Variants of a nanobody against an AraC/XylS-type HTH protein

The target was an HTH araC/xylS-type domain-containing protein from Bacillota.

Target sequence: MSDIDSLRIKKMIDYIHDHYTERLELAPIAKTAGIGERECLRYFQRMIQISPLQYLIKYRVTKGASMLLDDKTCSVSDVSIRCGFDSPSNFIQTFKRFFKCSPREYRKNDLIKI

Starting nanobody, numbered sequentially along the chain: QVQLVETGGGLVQPGGSLRLSCAASGFLVEYNMMGWARQVPGKGLEWVSYIYLDGGAGYQDSVKGRFTISRDNAKSTVYLQMNSLKPEDTAVYYCATSATLSRDLGEMDSWGQGTQVTVSS

Backbone model:
């Protein structure tokens, strides 16, 4: 992996992190690295092994998990909206796929939170 | 090919400190869940700490406030800073990673070989 490849993927990932609640658009992501959208897709497939959309979804659900623990009174529905999901149902299904438990189970069975 | 290599274990007196390192290759540490687990003598394998994509971290109750997980993405390395060590922290410590975000030890994709930590007078 070359230094330029590492820099490009980092810029694109940083953009996703800074805009994760917004609708995904490949053009601005690719622009941060000075490349086209096709190259952006190829970078993600080669280096991250998932698409930019799949990475965005993984990041959104990671942020949602953090929100669930930071404010135990915030509803699962509110968390789903705050982290950029279209619906609570979509958030719950995605959460189960990545965390292998429901958001409610995750909040209840939190091993440790600071 | 994913590899995880732990270093930094050893013998330390109660109240002492150690810093464990987990050098990763074959993947980018910042885009996966990373964690530490330990095998305490006479007990099963248990989670110690984990760190997620966004830098969010969690800890087992018995180590909270004493242990800190961190990562250095440029070095592809995850650390466990262990302070105020107690004899009950004696264990083999393993680094692990997963493409999922599950805290279930059975869902981990890769494990290191482990490093021994012994806390004794």
């Amino acid at each position: 992996m070359s230094d330029i490849d590492s820099l490009r993927i980092k810029k694109m990932i940083d953009y996703i992190h800074d805009h994760y609640t917004e609708r995904l658009e490949l053009a601005p992501i690719a622009k941060t690295a000075g490349i086209g959208e096709r190259e952006c897709l190829r970078y993600f497939q080669r280096m991250i092994q998932i698409s930019p959309l799949q990475y965005l979804i993984k990041y959104r659900v990671t942020k949602g998990a953090s929100m669930l623990l930071d404010d135990k009174t915030c509803s699962v529905s509110d968390v789903s909206i705050r982290c950029g999901f279209d619906s609570p149902s979509n958030f719950i299904q995605t959460f189960k796929r990545f965390f292998k438990c429901s958001p409610r189970e995750y909040r209840k069975n939190d091993l440790i939170k600071i | 090919q994913v590899q995880l290599v732990e270093t930094g274990g050893g013998l330390v007196q109660p109240g002492g400190s150690l810093r464990l390192s987990c050098a990763a290759s074959g993947f980018l540490v910042e885009y996966n869940m990373m964690g530490w687990a330990r095998q305490v003598p006479g007990k099963g394998l248990e989670w110690v700490s984990y760190i997620y994509l966004d830098g969010g971290a969690g800890y087992q109750d018995s180590v909270k406030g004493r242990f800190t997980i961190s990562r250095d993405n440029a070095k592809s390395t995850v650390y466990l800073q262990m302070n105020s060590l107690k004899p009950e922290d004696t264990a083999v410590y393993y680094c692990a990673t997963s493409a999922t975000l599950s805290r279930d030890l059975g869902e981990m994709d890769s494990w290191g070989q482990g490093t021994q930590v012994t806390v004794s007078s």

All structures and binding outcomes here were predicted by computation, not measured.

D54T, in the binder's CDR2, was predicted to be neutral. Threonine lay against target Y59, T62 and K63 as aspartate had, while binder L53 and R103 picked up contacts. A negative charge therefore seemed dispensable here. The starting nanobody remained the working design.

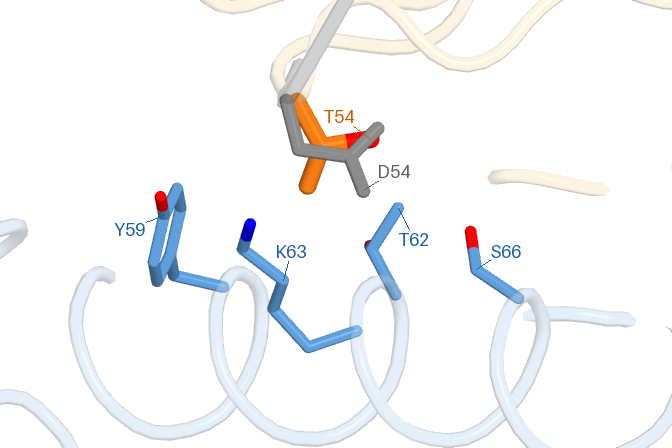
D54T beside target Y59, T62, K63 and S66, with the old side chain gray, the new one orange and target residues blue. The close-ups each come from a single predicted structure, whose polar contacts are dashed; the discussion ignores those that don't recur across predictions.

S102L, in CDR3, was predicted to impair binding severely. Serine had touched target K100 and shared a backbone-to-backbone hydrogen bond with target F98. The leucine variant could not be placed reliably, so crowding at this close approach was only a possible explanation.

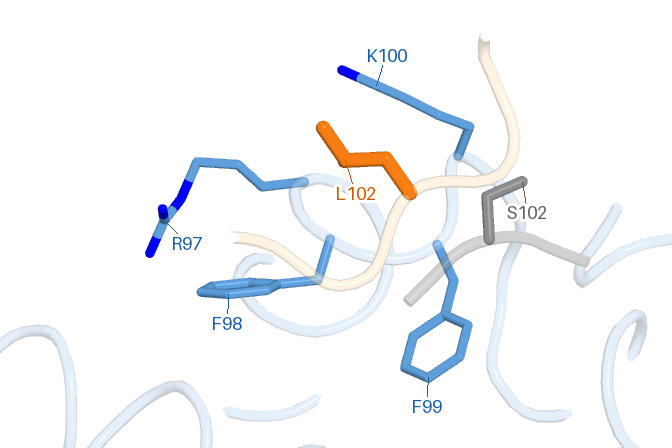
S102L with target R97, F98, F99 and K100.

With L53F, in CDR2, the modelled interaction got weaker. Phenylalanine kept leucine's contacts with target Y55 and K58 and added Y59, and binder D54 formed a salt bridge to target K63. These gains did not explain the decline.

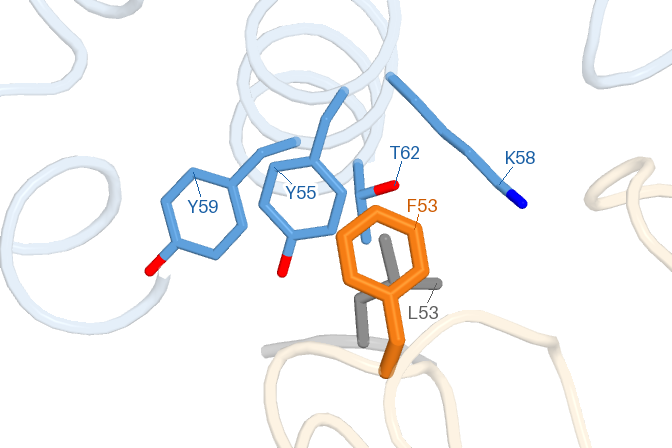
L53F with target Y55, K58, Y59 and T62.

Y52F, also in CDR2, was predicted to be deleterious. Both rings rested against target T62 and F99. The missing hydroxyl apparently mattered, although the contacts did not show why.

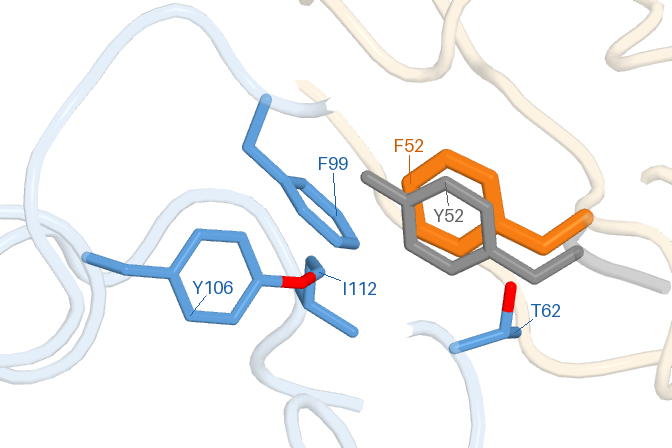
Y52F with target T62, F99, Y106 and I112.

A99H, in CDR3, was predicted to improve binding. Histidine, like alanine, hydrogen-bonded to target K58 through its backbone, and no new contact accounted for the gain. The edit was carried into the working design.

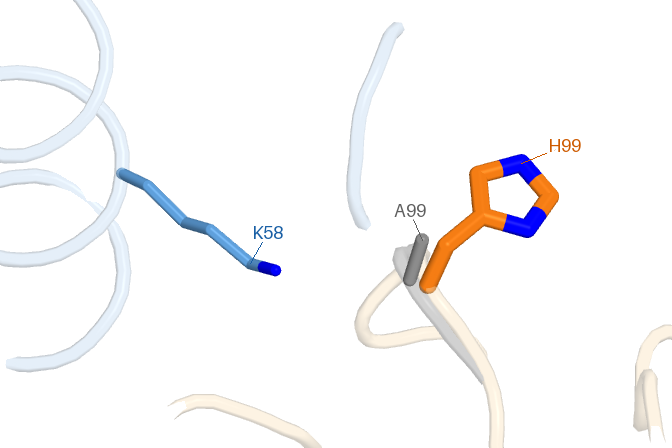
A99H with target K58.

S102N made the modelled interaction much weaker. Asparagine retained the backbone bond to target F98 and the contact with K100, but binder L101 lost target K58 and binder E107 lost K100. Since leucine had also fared poorly, a larger side chain here probably disturbed CDR3, whether polar or not.

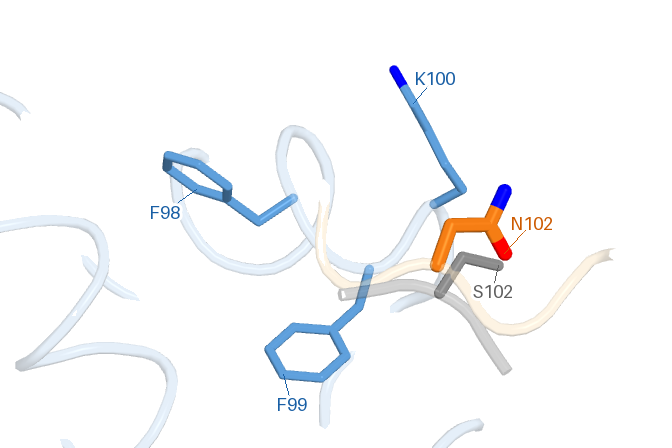
S102N with target F98, F99 and K100.

R103T, in CDR3, was predicted to impair binding. Arginine had leaned against target Y106, whereas threonine made no lasting contact, presumably because it was too short.

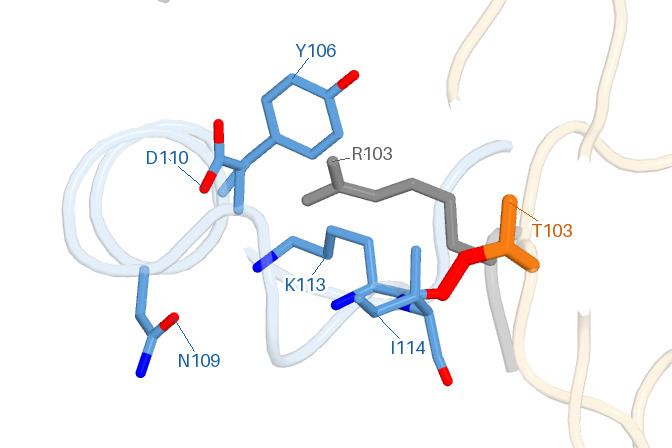
R103T with target Y106, N109, D110, K113 and I114.

Y31V, in CDR1, was predicted to be beneficial. Tyrosine had touched target I13, I48 and Y55. Valine gave up I13, kept the others and restored a backbone hydrogen bond to target K58 seen in the starting design. Binder L28 also reached target I9, though binder E107 lost K100. A compact hydrophobic residue may have let CDR1 settle better against these helices. V31 joined H99 in the working design.

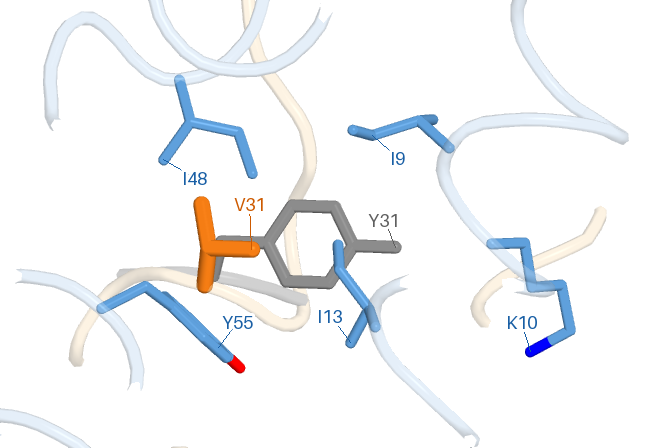
Y31V with target I9, K10, I13, I48 and Y55.

L53F, tried again on this background, was predicted to be strongly deleterious. The ring added target T62 to leucine's contacts with Y55, K58 and Y59, but binder L28 lost target I9. As before, touching more of the target did not help, suggesting that the ring fitted less well than leucine.

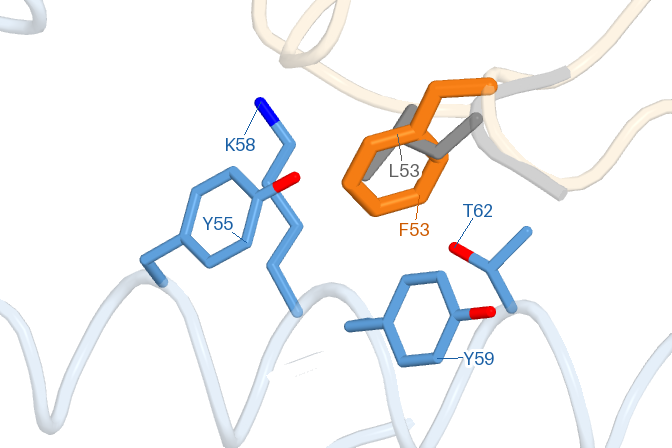
L53F with target Y55, K58, Y59 and T62.

With L101V, in CDR3, the modelled interaction got far weaker. Leucine had nestled among target K58, T62, F98 and F99 and made a backbone-to-backbone hydrogen bond with F98. Valine kept only the contacts with the phenylalanines and lost the bond. It was probably too short to fill the site.

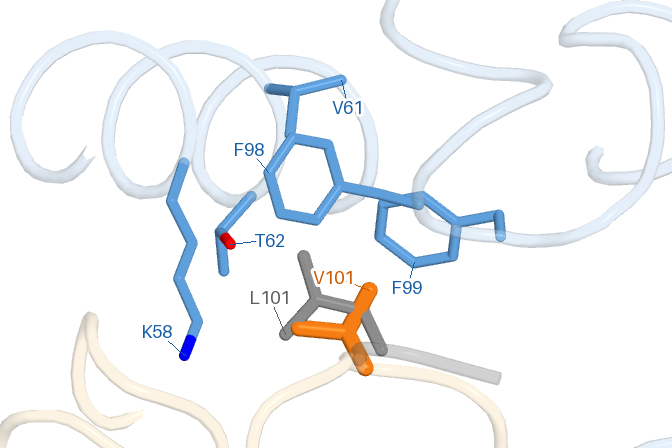
L101V with target K58, V61, T62, F98 and F99.

Y52P was predicted to impair binding greatly. Where tyrosine had lain against target T62 and F99, proline only grazed T62. Losing the aromatic contact was a likely cause, and proline may also have strained the backbone.

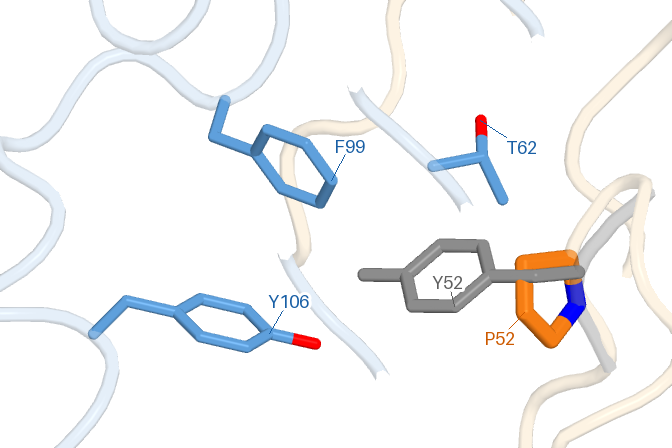
Y52P with target T62, F99 and Y106.

E30W, in CDR1, weakened the modelled interaction. Glutamate had only brushed target K10 and Y55. Tryptophan rested on target I9, and binder E107 regained K100, so the contacts offered no clear cause. Removing a negative charge near K10 may have contributed.

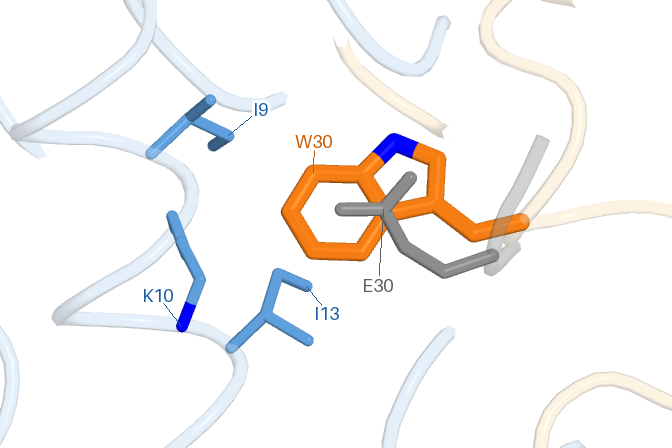
E30W with target I9, K10 and I13.

G58I, at the edge of CDR2, was predicted to improve binding. Glycine had made no stable contact, and isoleucine only skimmed target Y106. Elsewhere, binder N32 and D54 gained hydrogen bonds to target K58 and S66, respectively, and binder S102 met target F99, while binder Y52 lost T62. The benefit thus seemed indirect, perhaps from a shift in how the loops sat. I58 was added to the working design.

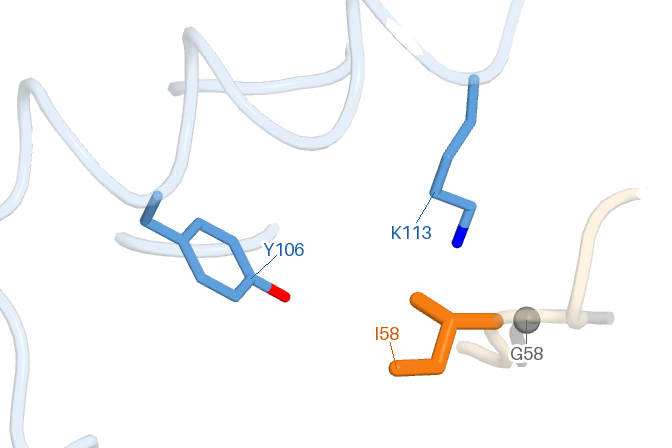
G58I with target Y106 and K113.

Y52S was predicted to be highly deleterious. Serine lost tyrosine's contact with target F99 and scarcely reached T62. The bond from binder D54 to target S66 also went, as did the contact of binder S102 with F99. Taken with the phenylalanine and proline variants, this suggested that both the ring and its hydroxyl were useful.

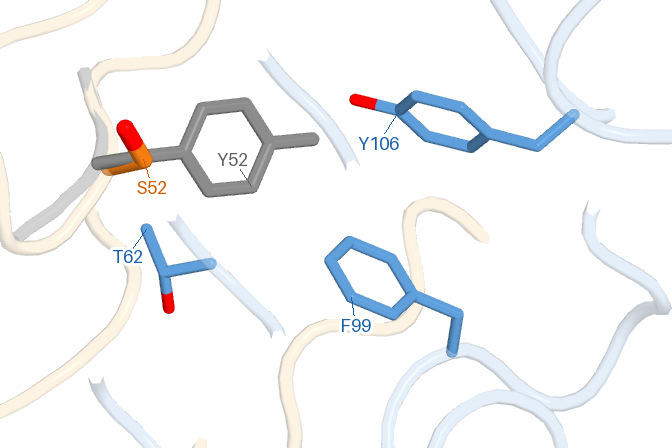
Y52S with target T62, F99 and Y106.

L28I, in CDR1, left the modelled interaction essentially unchanged. Isoleucine kept target I9 and traded M1 and I48 for M47, while binder E30 came near the like-charged target D14. This hydrophobic patch seemed to accept either shape. The working design kept leucine.

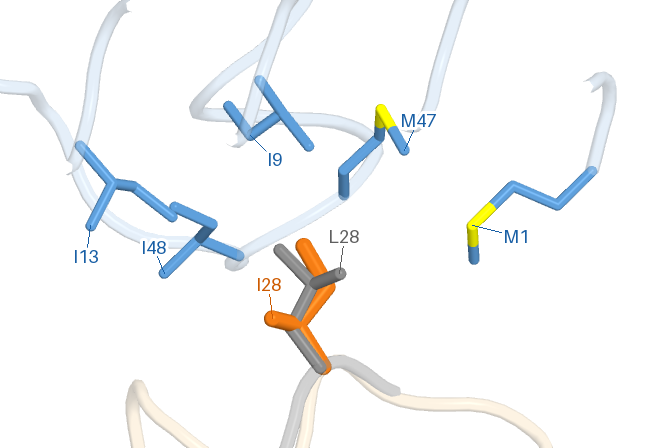
L28I with target M1, I9, I13, M47 and I48.

D54W was predicted to impair binding sharply. Aspartate had touched target Y59, T62 and K63 and hydrogen-bonded to S66. Tryptophan touched only T62 and S66. Although binder I58 gained target L111, binder L53 lost target Y55 and Y59, and binder L101 lost K58. Since threonine had been tolerated, bulk was a likelier cause than the lost charge.

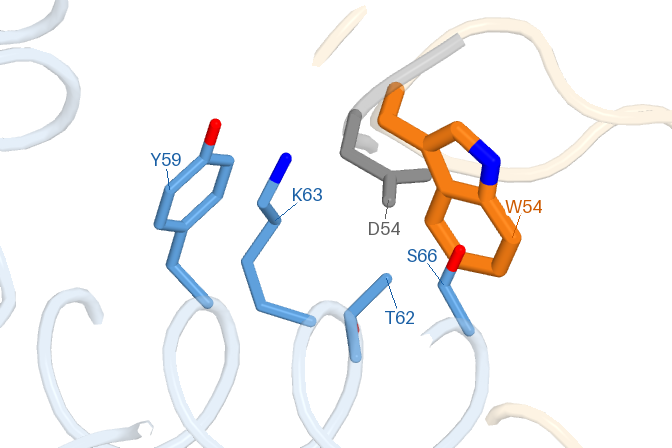
D54W with target Y59, T62, K63 and S66.

L101V, repeated with I58 present, again made the modelled interaction much weaker. This time valine preserved the backbone bond to target F98 and the contacts with F98 and F99, but still lost K58. That shared loss pointed to leucine's reach as the important feature.

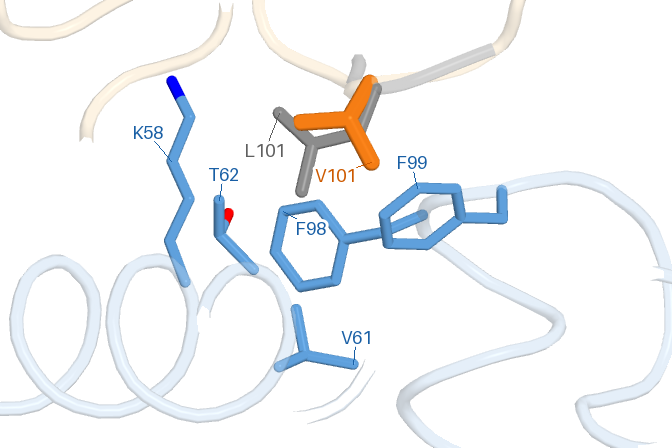
L101V with target K58, V61, T62, F98 and F99.

L53R was predicted to be severely deleterious. Leucine had sat among target Y55, K58 and Y59, and the arginine variant yielded no dependable bound structure. A long, positively charged side chain was plausibly ill suited to a site between tyrosine rings and a lysine.

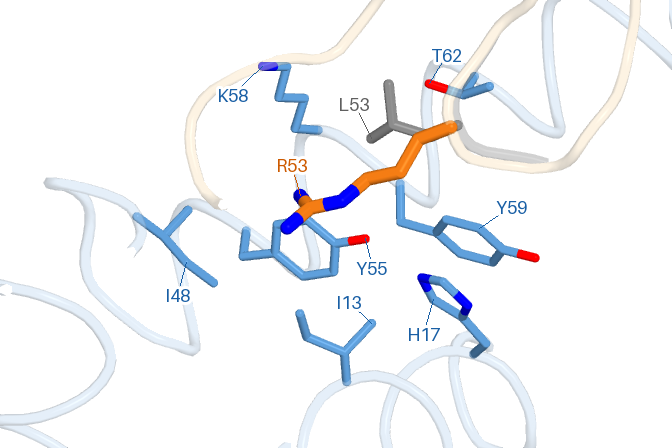
L53R laid onto the working design's pose, with target I13, H17, I48, Y55, K58, Y59 and T62.

With V31N, the modelled interaction got substantially weaker. Asparagine kept valine's contacts with target I48 and Y55 and its backbone bond to K58, but binder N32 lost its own bond to K58. A polar amide probably suited this hydrophobic surface poorly.

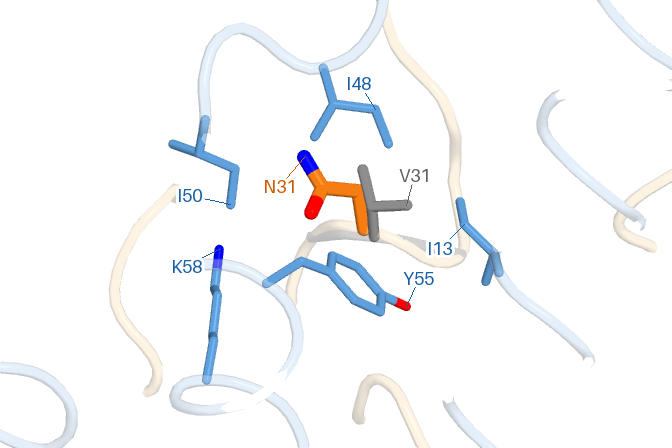
V31N with target I13, I48, I50, Y55 and K58.

The best design overall carried Y31V, G58I and A99H. It was predicted to bind far better than the starting nanobody, with a confidently modelled interface.

Final sequence: QVQLVETGGGLVQPGGSLRLSCAASGFLVEVNMMGWARQVPGKGLEWVSYIYLDGGAIYQDSVKGRFTISRDNAKSTVYLQMNSLKPEDTAVYYCATSHTLSRDLGEMDSWGQGTQVTVSS

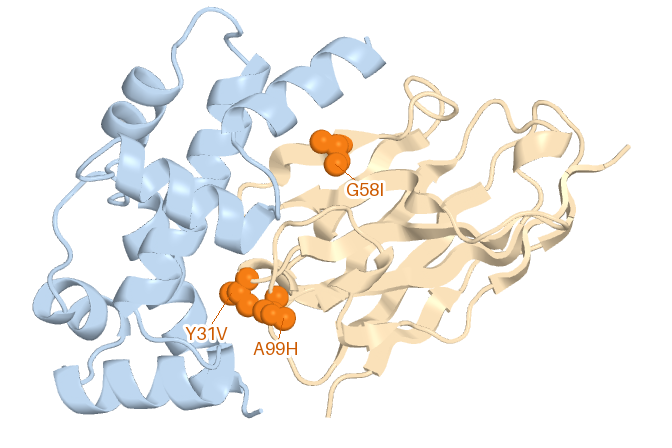
The whole final complex, with the target pale blue, the binder pale orange and side chains that differ from the start as orange spheres.

The predictions favored an interface centered on target K58, which was hydrogen-bonded by binder N32 and the backbones of V31 and H99, and flanked by binder L53 and L101. Leucine was preferred at both of those positions, with L53 against target Y55 and Y59 and L101 against target F98 and F99. Binder L101 and S102 also bonded to the backbone of F98, and position 102 did best with a small serine.

Around this core, the predictions favored a compact hydrophobic residue at binder position 31 against target I48 and Y55, leucine or isoleucine at 28 against target I9, and tyrosine at 52 against target F99. Binder position 54, along the target helix bearing T62 and K63, suited a small polar residue. Binder H99, I58, E30 and R103 were each preferred to the one alternative compared, though none had a lasting side-chain contact evident in the final complex.

The changes to avoid, by these predictions, were added bulk at binder positions 54 and 102, an aromatic ring or positive charge at 53, a polar amide at 31, and shorter side chains at 52 and 101. Extra contacts alone were a poor guide, since several variants gained them and were still predicted to bind more weakly.